The starting design is a nanobody modelled against a largely helical face of peptidyl-tRNA hydrolase, which it meets with CDR2, CDR3 and part of its framework. Every structure and binding effect here is a computer prediction, with nothing measured.

Target: MVLVARKDLKLSAGKLAVQCAHAATSCTLVATRNEKRLFERWKNNGARKICLQVDNLQSLQVIAGQAQSANLITHIVKDAGHTEIPPGTVTVLGIGPGPRRSIDAIVRELKPY

Starting design: QVQLVESGGGLVQAGGSLRLSCAASGYTSSLYNMGWYRQAPGKERELVAGILVKSGSTYYADSVKGRFTISRDNAKNTVYLQMNSLKPEDTAVYYCAASSSKTYSLLYWGQGTQVTVSS

Co-folded model of the target and the binder:
Amino acid sequence: MVLVARKDLKLSAGKLAVQCAHAATSCTLVATRNEKRLFERWKNNGARKICLQVDNLQSLQVIAGQAQSANLITHIVKDAGHTEIPPGTVTVLGIGPGPRRSIDAIVRELKPY
Amino acid sequence: QVQLVESGGGLVQAGGSLRLSCAASGYTSSLYNMGWYRQAPGKERELVAGILVKSGSTYYADSVKGRFTISRDNAKNTVYLQMNSLKPEDTAVYYCAASSSKTYSLLYWGQGTQVTVSS
């Protein structure tokens, strides 16, 4: 599973952690319903996750569009707007769990957060 | 430097079609992707569709899948957006965009073309 976060928002560590948790939870729930065998393999190997960064919303949307067109599990997190940033702001994209080669083809050039 | 010029916007009835064009000029060999974004009043610019220059792979926002088709004419450095089954919620300014970054940090934007879909 890959979590793609916007570096331009400069989220606090706590806010980033919660936004990434939302993405991971939503992607995991989809995997349990639609990709049960793949979910179990991923879960049994430590439910591995990596957080990557993009510079802005538009770069995040390109990655999301590629993942969606490749039929990968995706979830876009929008902040509720309680603090730090306006309501409805896109913060994190979750991708997977999914085939490693398919995910890597989309995200291999992205830097770790 | 890369310059992008959009054309083909206008007024159309719901259920109708439009075709947008984006001509790229300048150092177009440096581009990794080209695409279309749209912005409705009071909203952020959002992805509509894009194409990877090398592979020709296309990608779409979920809201336009099955209705919109992106294509590219390599000889003319031109990208097209065929918009079918248009809805009032597709009303926006449509921007052509391109990146010379491997991480798709969009560096180049067109001036935009208005698309208005009436009920």

Residues are numbered sequentially along each chain, not by an antibody scheme. The binder's framework lies against the target's Leu57, Gln58 and Gln61, while CDR2 Tyr59 covers the target's Val62, Gly65 and Gln66. CDR3 stretches from the target's Asp55 and Ser59 to its Glu109 and Leu110. Each mutant is compared with the parent sequence, the best design up to that point.

What happens on changing the binder's tyrosine 59 to isoleucine and lysine 102 to arginine?

Predicted binding is much weaker, and the parent sequence stays. Tyr59 had covered the target's helix around Gly65, and Lys102 had rested against the target's Glu109, but the mutant has no reliable pose. Arginine keeps the charge, so the lost ring is the likelier cause, though the pair cannot show that.

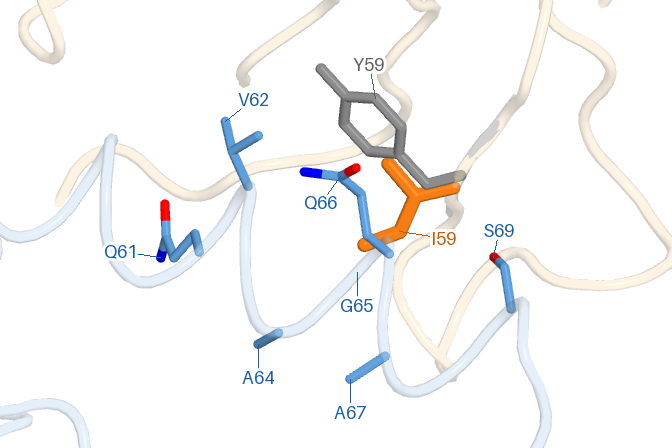
Tyrosine 59 to isoleucine, laid onto the earlier pose near target Val62, Gly65 and Gln66, with the old side chain gray, the new one orange and target residues blue. The close-ups each come from a single predicted structure, whose polar contacts are dashed; the description keeps to bonds found in a majority of the models.

How does serine 105 to lysine fare in CDR3?

Predicted affinity increases, and this becomes the parent sequence. Serine hydrogen-bonded to the target's Asp55 and, through its backbone, Ser59, whereas lysine only grazes them in this model. Binder Thr103 loosens from target Leu110, but binder Thr58 and Tyr104 gain hydrogen bonds to target Ser69 and the Ile106 backbone, respectively. Those bonds, or a positive charge near Asp55, may explain the gain.

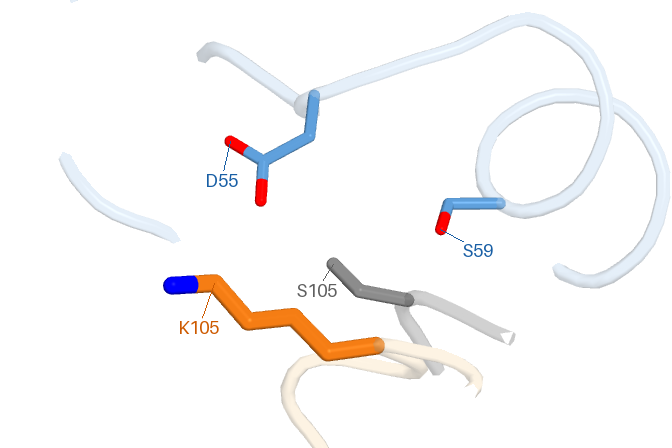
Serine 105 to lysine beside target Asp55 and Ser59.

What about tyrosine 32 to tryptophan together with tyrosine 104 to arginine?

The pair is predicted to destabilize the complex severely and is dropped. Tyr32 only brushed the target's Gln66, but Tyr104 nestled against the target's Val62, Ile63, Gln66 and Ile106. No dependable pose remains. A charge probably suits that mostly nonpolar patch poorly, although the tryptophan may contribute.

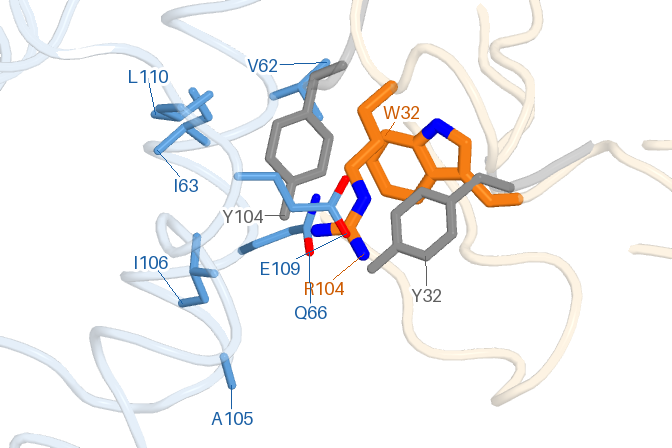
Tyrosine 104 to arginine and tyrosine 32 to tryptophan, laid onto the earlier pose near target Val62, Ile63, Gln66 and Ile106.

What does tyrosine 59 to leucine do?

Predicted affinity decreases sharply, so the tyrosine stays. With the ring gone from the target's Val62, Gly65 and Gln66, the binder cannot be placed with confidence. Glycine has no side chain and leaves a flat spot on a helix, which a ring probably covers better than a branched chain.

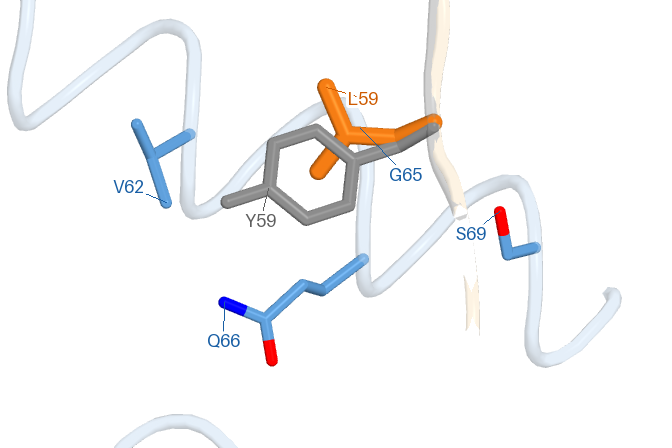
Tyrosine 59 to leucine, laid onto the earlier pose by target Val62, Gly65 and Gln66.

And leucine 52 to alanine, in CDR2?

Predicted binding is essentially unchanged, and the parent sequence is retained. Leucine leaned on the target's Gln66, which alanine hardly reaches. The binder's Asn33 gains a hydrogen bond to that glutamine, perhaps making up the difference.

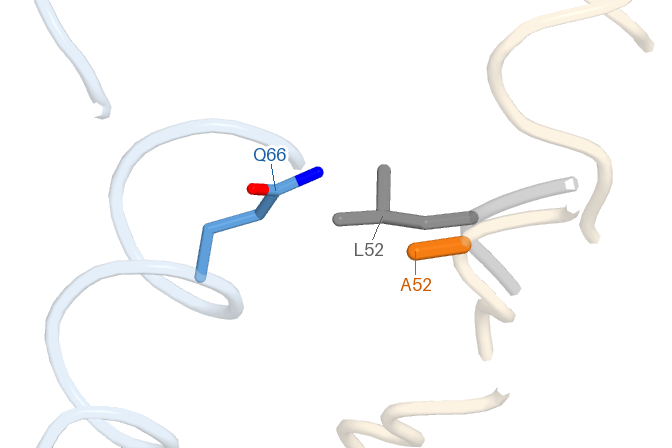
Leucine 52 to alanine next to target Gln66.

How does tyrosine 104 to phenylalanine compare?

Predicted binding is weaker, and the edit is set aside. Phenylalanine still meets the target's Val62 but loses the packing against Ile63, Gln66 and Ile106, along with the hydrogen bonds to Ser59 and the Ile106 backbone. Only a hydroxyl has been removed, which suggests that its bond to that backbone holds the ring in place.

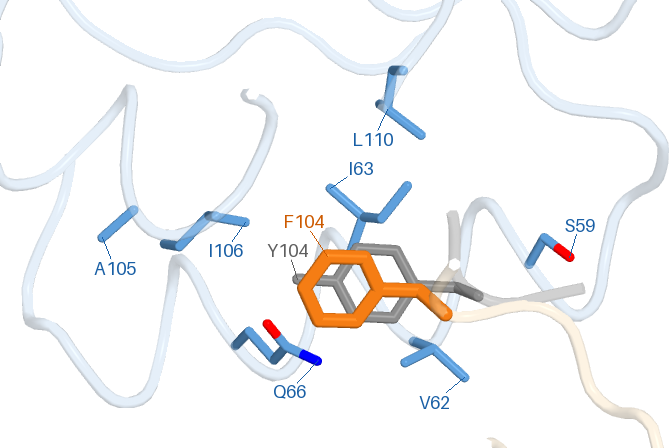
Tyrosine 104 to phenylalanine among target Ser59, Val62, Ile63 and Ile106.

What comes of tyrosine 59 to phenylalanine?

This edit is predicted to stabilize the complex and joins Lys105 in the parent sequence. The ring covers the target's Val62, Gly65 and Gln66 as before. Meanwhile binder Tyr32 gains a hydrogen bond to target Gln66, and binder Tyr104 settles against target Ser59. The hydroxyl at 59 had no evident partner, so removing it may spare the cost of drawing a polar group out of water.

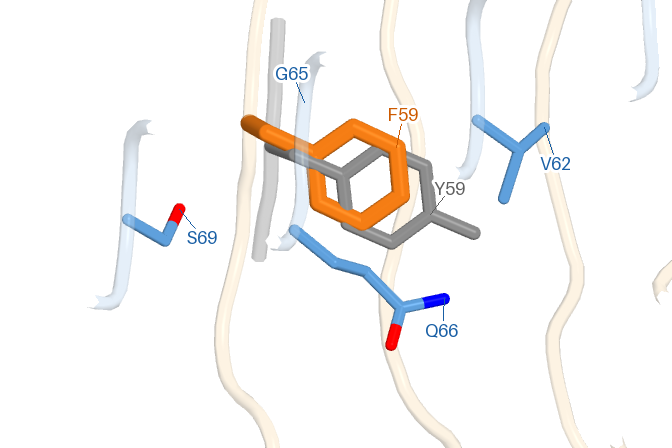
Tyrosine 59 to phenylalanine over target Val62, Gly65 and Gln66.

What follows from tyrosine 104 to glutamate?

Predicted affinity falls steeply, and the mutant is discarded. In the parent sequence, the tyrosine lies among the target's Val62, Ile63, Ile106 and Leu110 and hydrogen-bonds to Ser59, Gln66 and the Ile106 backbone. Glutamate yields no trustworthy pose, probably because it replaces a broad ring with a charge among hydrophobic groups.

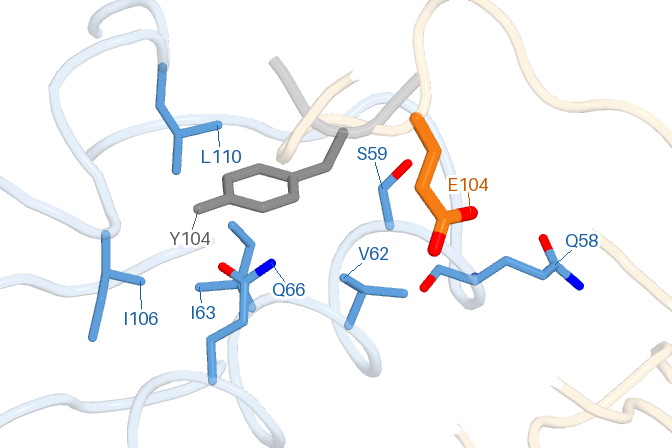
Tyrosine 104 to glutamate near target Val62, Ile63, Ile106 and Leu110.

How does CDR1 respond to tyrosine 32 to glutamate?

The edit is predicted to destabilize the complex, so Tyr32 remains. Its hydrogen bond to the target's Gln66 disappears, and the shorter glutamate finds no lasting partner. Binder Thr103 gains contact with target Glu109, but Tyr104 slips from target Leu110. The tyrosine may help seat the neighbouring CDR3.

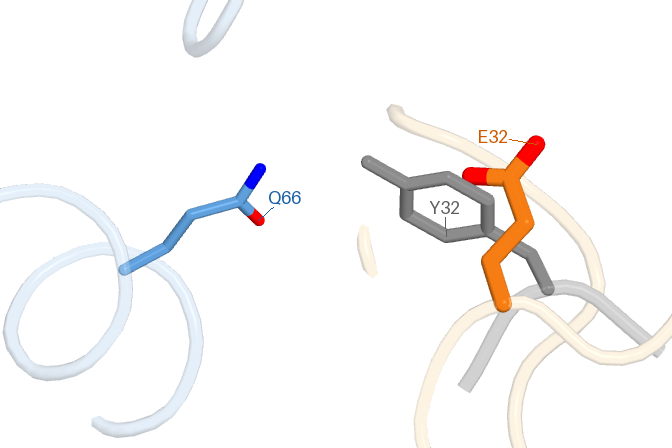
Tyrosine 32 to glutamate near target Gln66.

What if serine 100 to glutamate accompanies lysine 105 to serine?

Predicted binding is far weaker, and neither edit is kept. Ser100 had no regular contact with the target, while Lys105 forms a salt bridge with the target's Asp55 in the current parent sequence. The mutant has no settled pose. Losing the bridge probably hurts, but the starting design docked with Ser105, so the added negative charge may matter too.

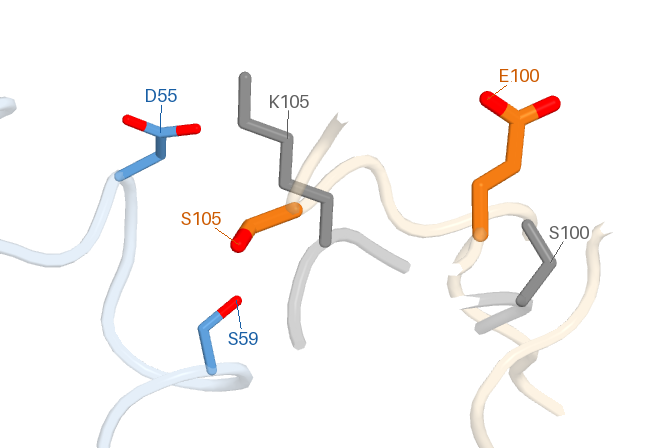
Lysine 105 to serine and serine 100 to glutamate, with target Asp55 and Ser59.

What is the effect of threonine 103 to glutamate?

Predicted affinity decreases greatly, leaving the parent sequence in place. Threonine skimmed the target's Glu109 and Leu110, and glutamate skims only Glu109. Binder Leu106 gains contact with target Val62, but Phe59 loses it, and binder Tyr32 and Leu52 let go of target Gln66. Repulsion between the glutamates may shift the whole binder.

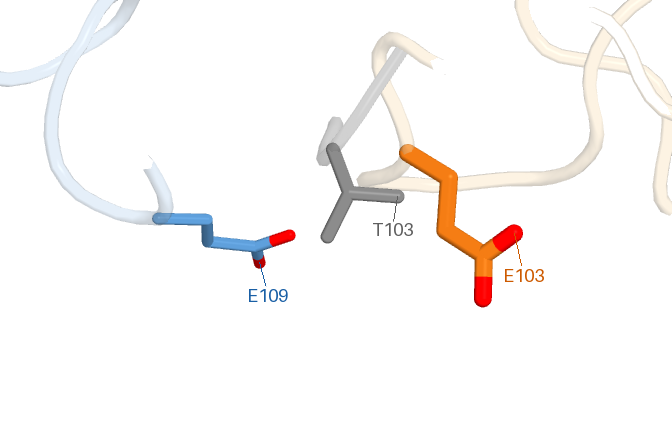
Threonine 103 to glutamate near target Glu109, with the old binder laid onto the new pose.

Where does phenylalanine 59 to glycine lead?

It is predicted to destabilize the complex badly and is not adopted. Nothing replaces the ring over the target's Val62, Gly65 and Gln66, and no convincing pose emerges. Together with the leucine mutant, this points to a need for an aromatic face here.

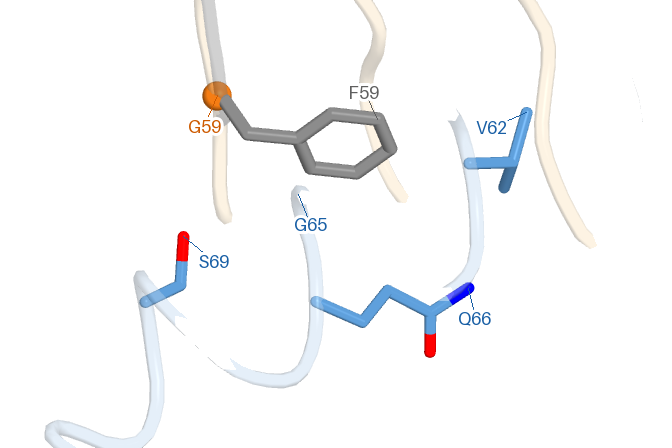
Phenylalanine 59 to glycine, laid onto the earlier pose by target Val62, Gly65 and Gln66.

How do lysine 102 to isoleucine and threonine 103 to arginine behave together?

Predicted binding weakens greatly, and the parent sequence stands. Isoleucine gives up most of the lysine's contact with the target's Glu109. Arginine hydrogen-bonds to the backbone of the target's Ala105 but lands near the like-charged Arg108. Binder Tyr32 and Phe59 also lose their holds on target Gln66 and Val62, respectively. Either edit could be responsible.

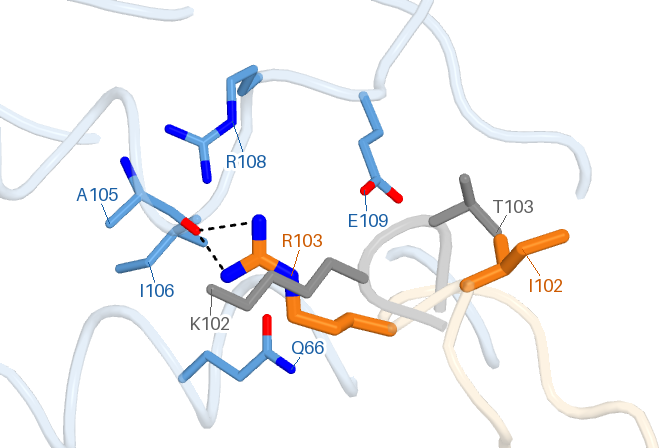
Threonine 103 to arginine and lysine 102 to isoleucine near target Ala105, Arg108 and Glu109, with the old binder laid onto the new pose.

What does lysine 105 to leucine bring?

It brings a large decrease in predicted affinity, so the lysine stays. Leucine cannot form the salt bridge with the target's Asp55, and the pose becomes uncertain. Serine, which could hydrogen-bond there, was tolerated at the start, so the site seems to need a polar partner.

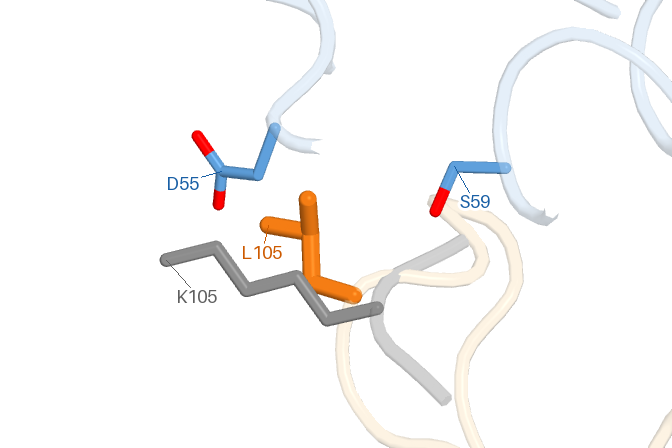
Lysine 105 to leucine beside target Asp55 and Ser59.

What about leucine 52 to tyrosine with leucine 106 to isoleucine?

Predicted binding is considerably weaker, and both are left behind. Tyr52 keeps the packing on the target's Gln66 and adds hydrogen bonds to the backbone of Val62 and Gln66. However, the binder's Ile106 largely loses the leucine's contact with target Gln58, and Tyr104 draws away from target Ser59 and Leu110. A disturbed CDR3 may outweigh the new bonds, but neither edit is tested alone.

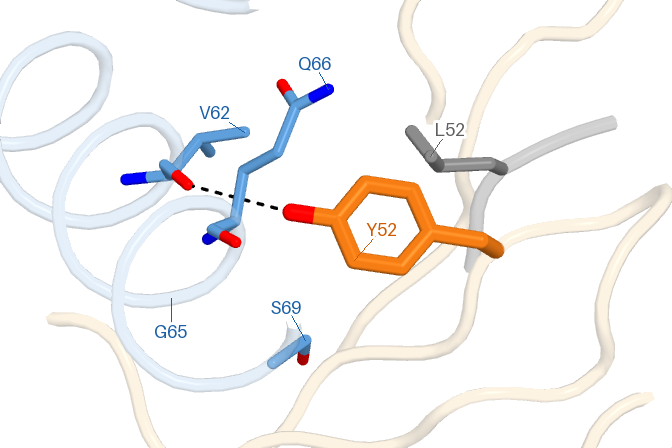
Leucine 52 to tyrosine near target Val62, Gly65 and Gln66.

What results from serine 57 to threonine plus threonine 103 to arginine?

Predicted affinity increases, and both edits enter the parent sequence. Ser57 stood clear of the target, and Thr57 just reaches its Ser69. Arg103 lies against the target's Glu109 and forms a salt bridge, while binder Lys102 leaves that residue, Tyr32 loses its bond to target Gln66, and Tyr104 eases off target Ser59. The bridge is a plausible cause, though not isolated. Arg103 sat differently alongside Ile102, so its value may depend on its neighbours.

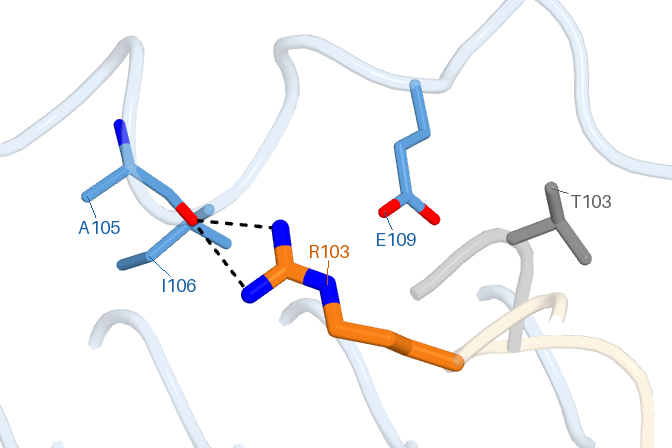
Threonine 103 to arginine near target Ala105, Ile106 and Glu109, with the old binder laid onto the new pose.

How does lysine 105 to arginine turn out?

Predicted binding is weaker, so lysine is retained. Arginine preserves the salt bridge with the target's Asp55, and Tyr104 gains packing on the target's Val62 and Gln66, but Arg103 loses its bridge to target Glu109. The bulkier group may nudge CDR3 so that both bridges cannot form at once.

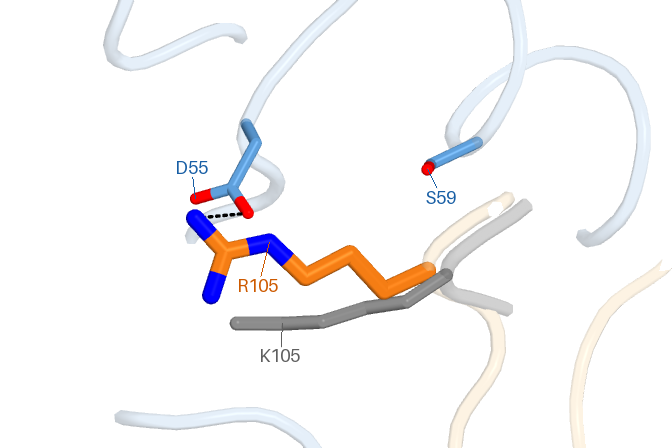
Lysine 105 to arginine beside target Asp55 and Ser59.

The best design overall carries serine 57 to threonine, tyrosine 59 to phenylalanine, threonine 103 to arginine and serine 105 to lysine. Its interface is confidently modelled, and its predicted binding is far stronger than that of the starting design.

Final design: QVQLVESGGGLVQAGGSLRLSCAASGYTSSLYNMGWYRQAPGKERELVAGILVKSGTTFYADSVKGRFTISRDNAKNTVYLQMNSLKPEDTAVYYCAASSSKRYKLLYWGQGTQVTVSS

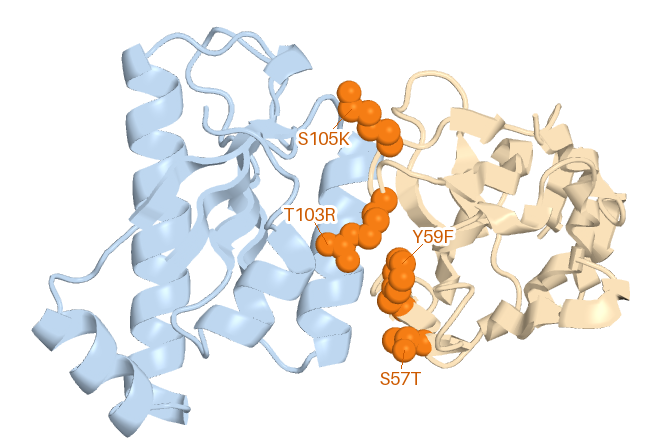
The whole final complex, with the target pale blue, the binder pale orange and side chains that differ from the start as orange spheres.

What does this target want from a binder?

The predictions favor two aromatic anchors. Binder position 59 needs a flat ring over the target's Val62, Gly65 and Gln66, preferably phenylalanine. Position 104 needs tyrosine, with its ring against the target's Ile63 and Leu110 and its hydroxyl able to reach the Ile106 backbone. Positive charges flank that tyrosine: lysine at 105 for the target's Asp55 and, less certainly, arginine at 103 for its Glu109. The binder's Tyr37, Leu47 and Leu106 support the interface around target Gln58 and Gln61, while position 52 tolerates alanine.

The predictions argue against leucine or glycine at 59, phenylalanine at 104, glutamate at 32, 103 or 104, and leucine or arginine at 105. They also suggest that a new contact is worth little if it unseats the anchors or breaks a salt bridge.